The target is a GNAT family N-acetyltransferase from Rheinheimera.

Target sequence: MTILVFASKFNFKTTRLQIQPLCPDDKALYIKLYTDERVMRFIMPALTEEQAEISFQNALKLNANLNTDRLFLTVRLLEELKPSALCCISHLDRKNGIAEIGNIVLPEAHGKQIAQDATKALIEQIQQMLAISHFVMDINKNNLAAIRGAKLLGFAQESESSNQYHKHL

Starting binder sequence: MRYRRVRILTAADVLELRREGLNLPADVLTLFENPPEIVDGEDLGPAYYLDDPANPRYAYAINEDGTDTLYERIPDD

Co-folded model of the target and the binder:
């Protein structure tokens, strides 16, 4: 008998992406993302390598939780399994049917719609697996590219002054 | 600075605080198995402020079960 941790249910593909739970072999990708000032520009100050290592180990621990409300997924191009991004569930409100989601993309992967493809696929997986139909993204008002991407996916700003973007299926 | 545990937050609580300006980190630098009643602010990391980062009144930490703990600053003397 195998009890599946929640994270293990999120292993899926798109036409060009492989998306799967963060694992120990993903340390280099995680550290590269969290220490890069360009990547972290609209999120928070970039971490030191030491801080990113601690953060990585904690993310792995959260993913190992049987029923976590937070998930960390890696995004790789199917071509050579080239690491490209993290895709995340930031908060999962199962009672009210709401999922907050986000992503962090390597600079060399910008402009290739990787975030849009990964986000669309994650939404479909969450809906299929959890019957959740209300999605939220928190996007810094100065991150115009991310805002445009979210709107193309059908997200709408909660109010003129809000960083929250909502999608109802 | 020291902080006192206020309460455990549901995901709904966090989403509401986010609407009110809570800065949630993109990382998990602090992860508590058992959230202490009193915590030193240096142990909470840099991105947990609802207000002034130089003198934050509120902070939060992430627990191993995926919930969050809200902390409020204890006034000095």
């Amino acid at each position: 008998m195998t009890i599946l941790v929640f994270a293990s249910k999120f292993n899926f593909k798109t036409t060009r992406l492989q998306i799967q739970p963060l694992c120990p072999d993903d340390k280099a990708l995680y550290i590269k993302l969290y220490t890069d000032e360009r990547v972290m520009r609209f999120i928070m100050p970039a971490l030191t390598e030491e801080q990113a290592e601690i953060s990585f180990q904690n993310a792995l621990k959260l993913n190992a939780n049987l029923n976590t409300d937070r998930l960390f997924l890696t995004v790789r191009l199917l071509e050579e399994l080239k690491p490209s991004a993290l895709c995340c569930i930031s908060h999962l409100d199962r009672k009210n049917g709401i999922a907050e989601i986000g992503n962090i993309v390597l600079p060399e992967a910008h402009g290739k719609q990787i975030a849009q493809d990964a986000t669309k696929a994650l939404i479909e997986q969450i809906q299929q697996m959890l019957a959740i139909s209300h999605f939220v993204m928190d996007i810094n008002k100065n991150n115009l590219a991310a805002i445009r991407g979210a709107k193309l996916l059908g997200f709408a700003q909660e109010s003129e002054s809000s960083n929250q973007y909502h999608k109802h299926l | 600075m020291r902080y006192r545990r206020v309460r455990i937050l549901t995901a709904a609580d966090v989403l509401e605080l986010r609407r009110e300006g809570l800065n949630l980190p993109a990382d998990v630098l602090t992860l508590f198995e058992n959230p202490p009643e009193i915590v030193d602010g240096e142990d909470l990391g840099p991105a947990y402020y609802l207000d002034d980062p130089a003198n934050p009144r509120y902070a939060y930490a992430i627990n191993e079960d995926g919930t969050d703990t809200l902390y409020e600053r204890i006034p000095d003397d």

All structures and binding outcomes described here are computed, and none has been measured.

When Leu15Asp and Ala26Ser are introduced into the starting binder, predicted binding declines sharply. Binder Leu15 lies in the first helix, against target Ile98 and Glu100, with a backbone hydrogen bond to target Gln164. Aspartate keeps none of this, plausibly because a short acid suits neither a hydrophobic neighbor nor another acid. Binder position 26 only grazes the target either way.

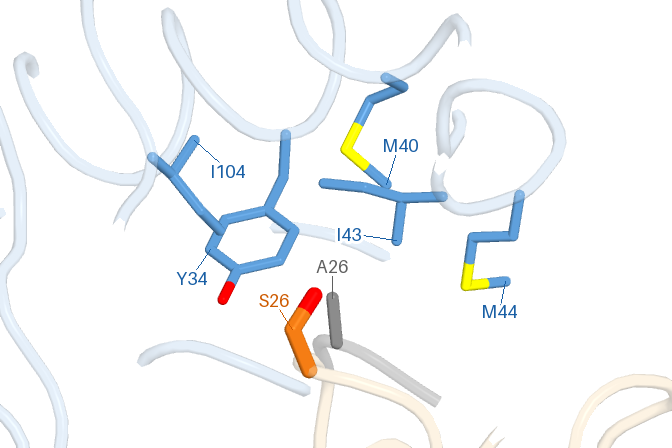
Binder Ala26Ser near target Tyr34, Met40, Ile43, Met44 and Ile104, with the old side chain gray, the new one orange and target residues blue. Dashes in these pictures mark polar contacts in a single prediction; a bond that most other predictions lack is treated as absent in the text.

Engagement of the target by the Pro46Arg/Asp68Phe design is predicted to wane. Binder Asp68, on a strand, makes a salt bridge with target Arg70 and a hydrogen bond to target His91, whereas phenylalanine simply rests on the histidine. Binder position 46 makes no lasting contact before or after, and the effects of the two mutations cannot be separated.

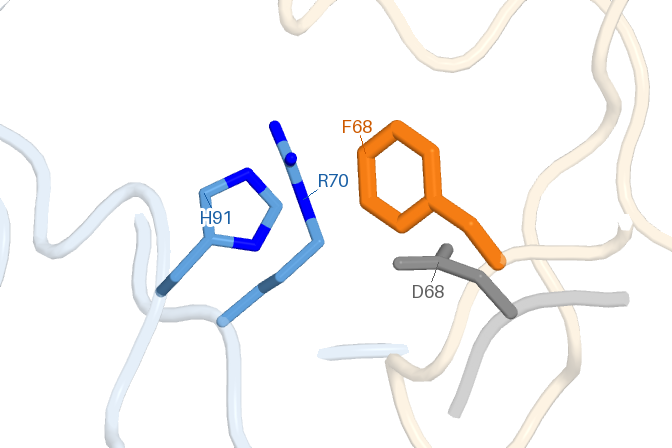
Binder Asp68Phe with target Arg70 and His91.

The Leu15Val/Ile62Pro design has weaker modelled binding than the parent sequence, still the starting binder. Valine appears too short to reach target Ile98 and Glu100. Proline largely gives up the contact between binder Ile62 and target Arg70 and, lacking an amide hydrogen, may also disturb its own strand.

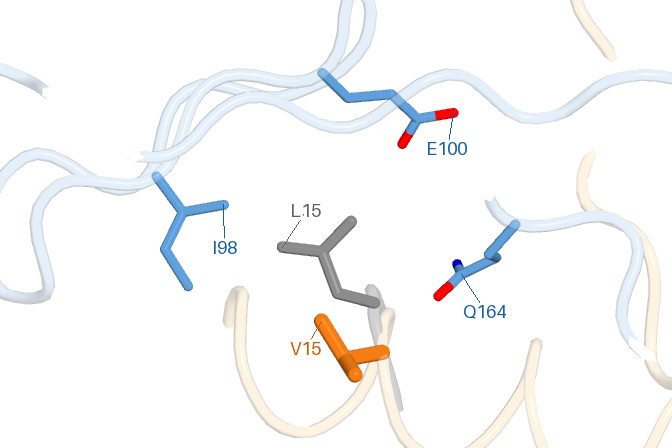
Binder Leu15Val with target Ile98, Glu100 and Gln164.

Once Asp65Lys and Gly66Leu are in place, the binder is expected to bind far more loosely, and no reliable bound arrangement emerges. Both original residues sit at the edge of the interface, with binder Gly66 skimming target Leu62, Thr68, Asp69 and Arg70. There may be no room for leucine, or the binder's backbone may need glycine's flexibility.

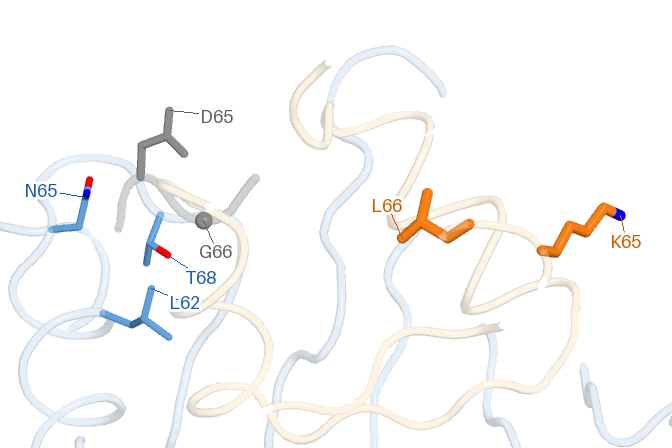
Binder Gly66Leu and Asp65Lys laid onto the earlier design's pose, with target Leu62, Asn65 and Thr68.

Ala11Val with Glu64Met may render the binder more potent than the parent sequence, according to the prediction. In the first helix, valine keeps alanine's contact with target Asp93 and also reaches His91. The loop methionine gives up a salt bridge to target Lys61 but lies along Lys61, Leu62 and Asn65, keeping the backbone hydrogen bond to Asn65. Added nonpolar contact at either site could explain the gain. This design becomes the parent sequence.

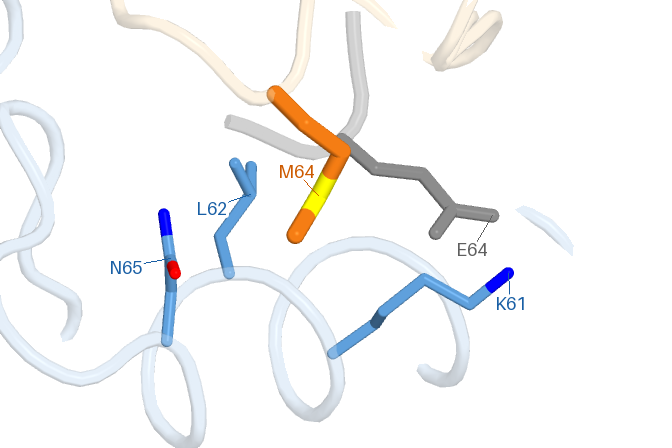
Binder Glu64Met with target Lys61, Leu62 and Asn65.

When Leu29Glu and Asp68Asn are introduced into the parent sequence, computed binding declines. The binder's loop residue Leu29 nestles against target Leu47 and Ser55, while glutamate retains only the backbone hydrogen bond to target Asn58. Binder Asn68 hydrogen-bonds to target Arg70 and His91, so the lost hydrophobic contact at position 29 seems the likelier cost.

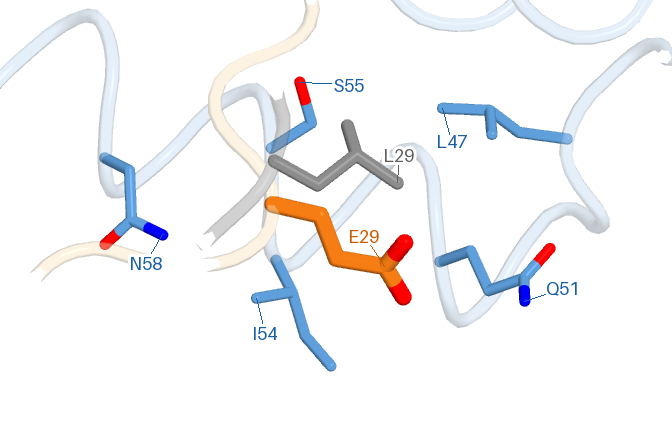
Binder Leu29Glu with target Leu47, Gln51, Ile54, Ser55 and Asn58.

Engagement of the target by the Leu15Phe/Asp27Ala/Thr30Gly/Gly45Asp design is predicted to intensify. Binder Phe15 covers target Ile98, Glu100 and Val136 and keeps the backbone bond to Gln164. Binder Asp27 only brushes the target in the parent sequence, but alanine settles against target Tyr34, Met44 and Leu47 and gains a backbone hydrogen bond to Ser55. Removing a charge probably lets the loop approach this hydrophobic patch. Binder positions 30 and 45 make little or no contact. No mutation can be credited alone, and all four are carried forward.

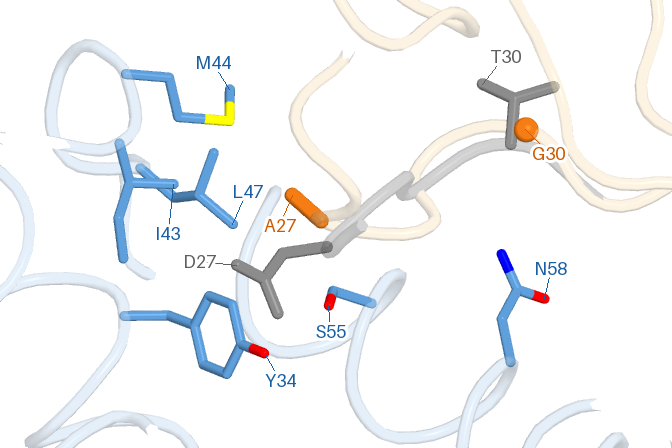
Binder Asp27Ala and Thr30Gly with target Tyr34, Ile43, Met44, Leu47, Ser55 and Asn58.

For the Arg18Tyr/Leu31Ser design, modelled binding is weaker than that of the parent sequence. Binder Arg18 projects from the first helix to form salt bridges with target Glu100 and Asp138. Tyrosine hydrogen-bonds to Glu100 but cannot offset the acids' charge. Binder Leu31, on a strand, spans target Asn58, Lys61 and Leu62, of which serine reaches only Asn58. Either loss could matter.

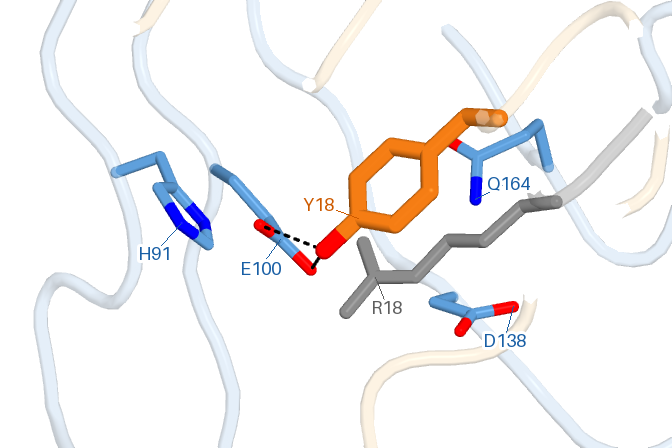
Binder Arg18Tyr with target His91, Glu100, Asp138 and Gln164.

Once Pro46Asp and Gly66Leu are made, predicted binding is much looser, with no dependable placement on the target. In the parent sequence, binder Pro46 touches target Met44, and the backbone of binder Gly66 hydrogen-bonds to target Arg70. Both designs carrying Gly66Leu behave this way, which casts suspicion on it, although it is not tested alone.

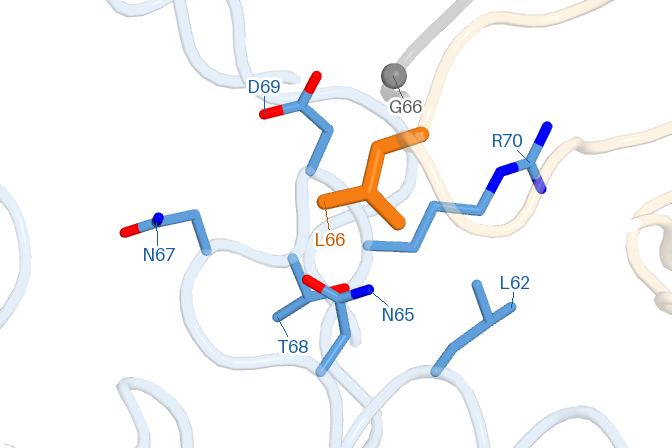
Binder Gly66Leu with target Leu62, Asn65, Asn67, Thr68, Asp69 and Arg70.

Leu50Glu with Asp68Ser may make the binder more potent than the parent sequence, by the model's estimate. The contacts do not explain why. Binder position 50, in a loop, loses a faint contact with target Asn163, while serine gives up the salt bridge to target Arg70 and only brushes His91. That salt bridge thus appears dispensable. Both mutations join the parent sequence.

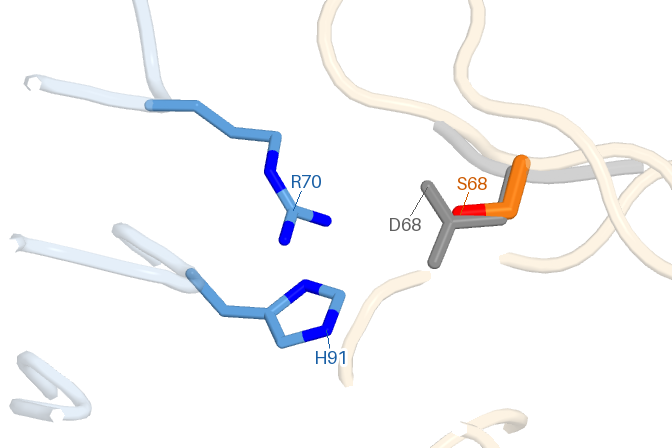
Binder Asp68Ser with target Arg70 and His91.

When Val11Thr, Arg19Glu, Leu29Lys and Pro46Leu are introduced together, predicted binding declines. Threonine preserves valine's contacts. Binder Arg19 forms a salt bridge with target Glu158, so glutamate brings like charges together, though it hydrogen-bonds to target Ser162 and Gln164. Binder Lys29 loses target Leu47, and binder Leu46 loses target Met44. The cost may be shared among these changes.

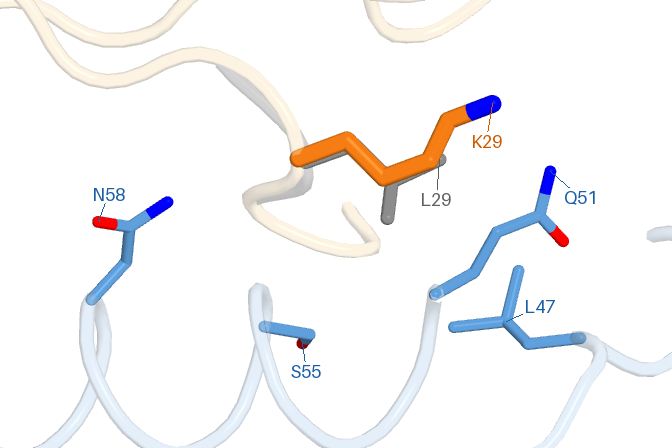
Binder Leu29Lys with target Leu47, Gln51, Ser55 and Asn58.

Engagement of the target by the Pro53Arg/Asp65Leu design wanes steeply in the prediction. Binder Pro53 rests on target Pro45, and arginine finds no stable partner. Binder Leu65 gains a backbone hydrogen bond with target Asp69, but binder Ala27 loses its hold on target Tyr34, Leu47 and Ser55. The binder may have shifted away from that patch.

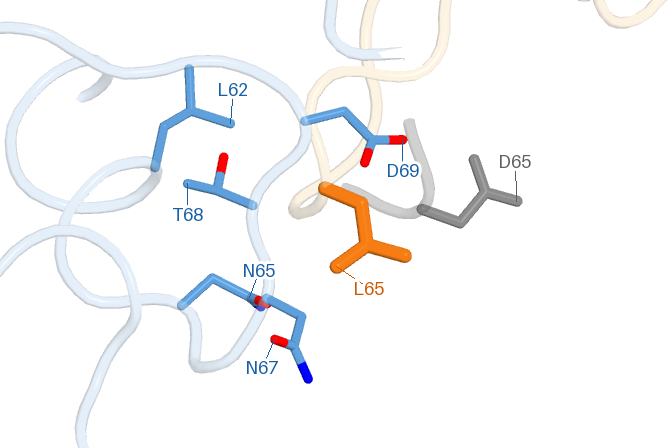
Binder Asp65Leu with target Leu62, Asn65, Asn67, Thr68 and Asp69.

The Ala26Lys/Ala27Arg/Leu29Arg/Ser68Val design shows far weaker computed binding than the parent sequence. Binder Lys26 reaches target Tyr34, Gly102 and Ile104. Binder Arg27 adds contacts with target Met40 and Pro45 but loses the backbone bond to Ser55, and binder Arg29 loses target Gln51. Binder Val68 stays peripheral. Pressing several positive charges onto a largely hydrophobic surface may cost more than the new contacts return.

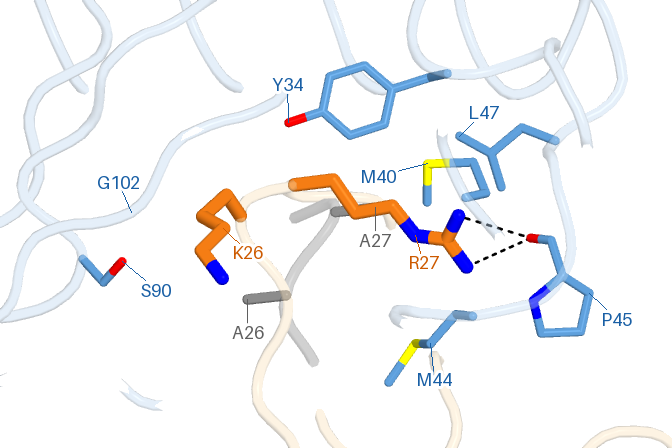
Binder Ala27Arg and Ala26Lys with target Tyr34, Met40, Met44, Pro45, Leu47, Ser90 and Gly102.

Once Val28Thr and Leu29Tyr are in place, the binder is expected to hold the target much more loosely. Binder Val28 lies against target Asn58 and Leu62, and threonine adds hydrogen bonds to target Tyr30 and Ser55. Binder Tyr29 trades target Leu47 for Ile54, while neighboring Ala27 loses target Tyr34, Leu47 and Ser55. The new polar bonds seemingly do not make up for a less snugly seated loop.

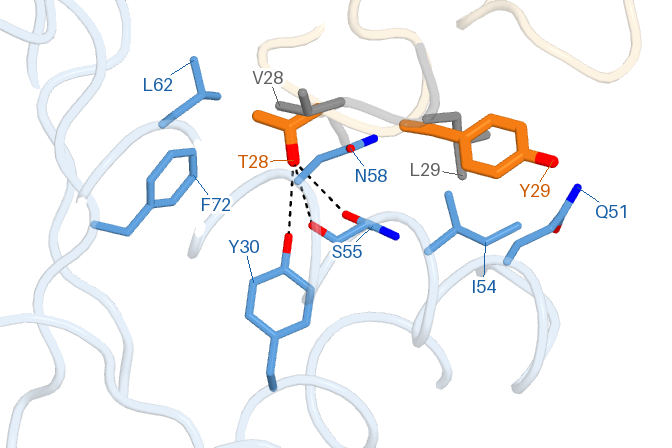
Binder Val28Thr and Leu29Tyr with target Tyr30, Gln51, Ile54, Ser55, Asn58, Leu62 and Phe72.

Leu31Met with Ile62Pro may leave the binder far less potent than the parent sequence, as modelled. Methionine still meets target Asn58, Lys61 and Leu62, and proline still meets target Arg70, so the contacts offer no explanation. Strain from proline in a binder strand is one possibility, consistent with the earlier Ile62Pro design.

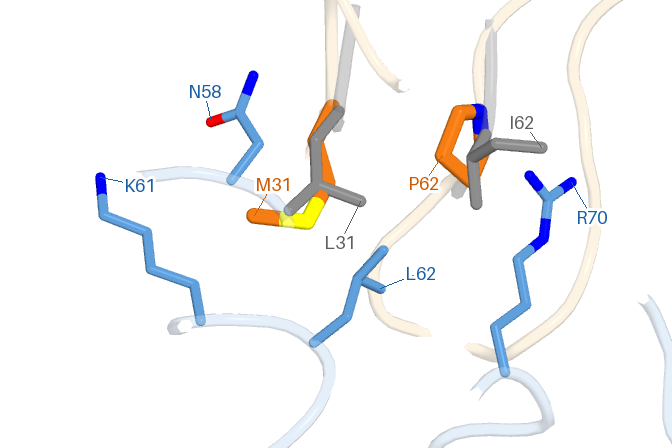
Binder Leu31Met and Ile62Pro with target Asn58, Lys61, Leu62 and Arg70.

When Asn23His, Ala27Phe, Ile62Trp and Met64Gln are introduced into the parent sequence, predicted binding declines sharply. Binder His23 gains a hydrogen bond to target Asp138, and binder Trp62 spreads onto target Leu62 and His91. Binder Phe27 reaches target Met40 and Ile43 but leaves Leu47, and nearby Leu29 loses its backbone bond to target Asn58, suggesting that the ring displaces the loop. Binder Gln64 loses target Lys61 and only skims Asn65.

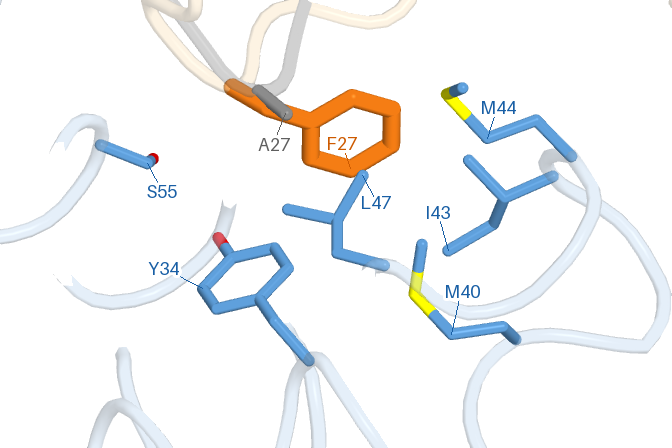
Binder Ala27Phe with target Tyr34, Met40, Ile43, Met44, Leu47 and Ser55.

The best design overall carries Ala11Val, Leu15Phe, Asp27Ala, Thr30Gly, Gly45Asp, Leu50Glu, Glu64Met and Asp68Ser. It is predicted to bind far better than the starting binder, with a confidently modelled interface.

Best binder sequence: MRYRRVRILTVADVFELRREGLNLPAAVLGLFENPPEIVDGEDLDPAYYEDDPANPRYAYAINMDGTSTLYERIPDD

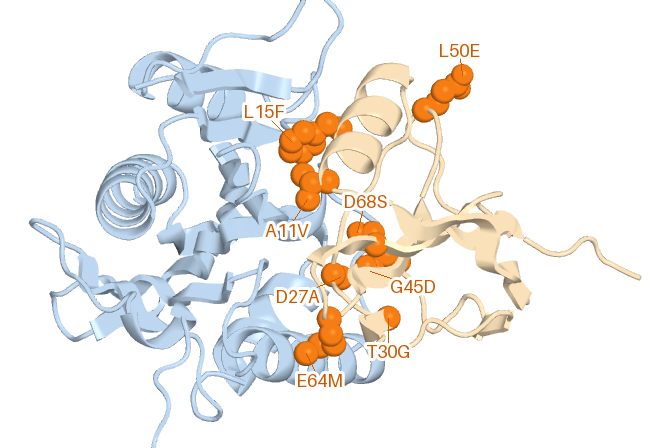
The whole final complex, with the target pale blue, the binder pale orange and side chains that differ from the start as orange spheres.

Because every design changes several residues, the preferences at single positions remain inferences. On the binder's first helix, the predictions favor valine at 11 and 14 against target His91, a large hydrophobic residue at 15 over target Ile98 and Glu100, and arginines at 18 and 19 facing target Glu100, Asp138 and Glu158.

In the following loop they favor a small, uncharged residue at binder position 27 against target Tyr34, Met44 and Leu47. Aliphatic residues suit binder positions 28, 29 and 31, along target Leu47, Gln51, Asn58, Lys61 and Leu62, with the loop's backbone hydrogen-bonded to target Ser55 and Asn58. Binder Pro25, Pro46, Tyr48 and Pro53 line target Ile43 to Pro45. Binder Ile62 meets target Arg70, and binder Met64 lies along target Lys61 and Asn65, while serine suffices at position 68.

The predictions disfavor designs with a short or acidic side chain at binder position 15, either helix arginine removed, bulk at 27, charge or a ring at 29, proline at 62, or leucine in place of Gly66. Extra contacts alone do not bring better predicted binding, particularly when the loop around Ala27 loses its fit.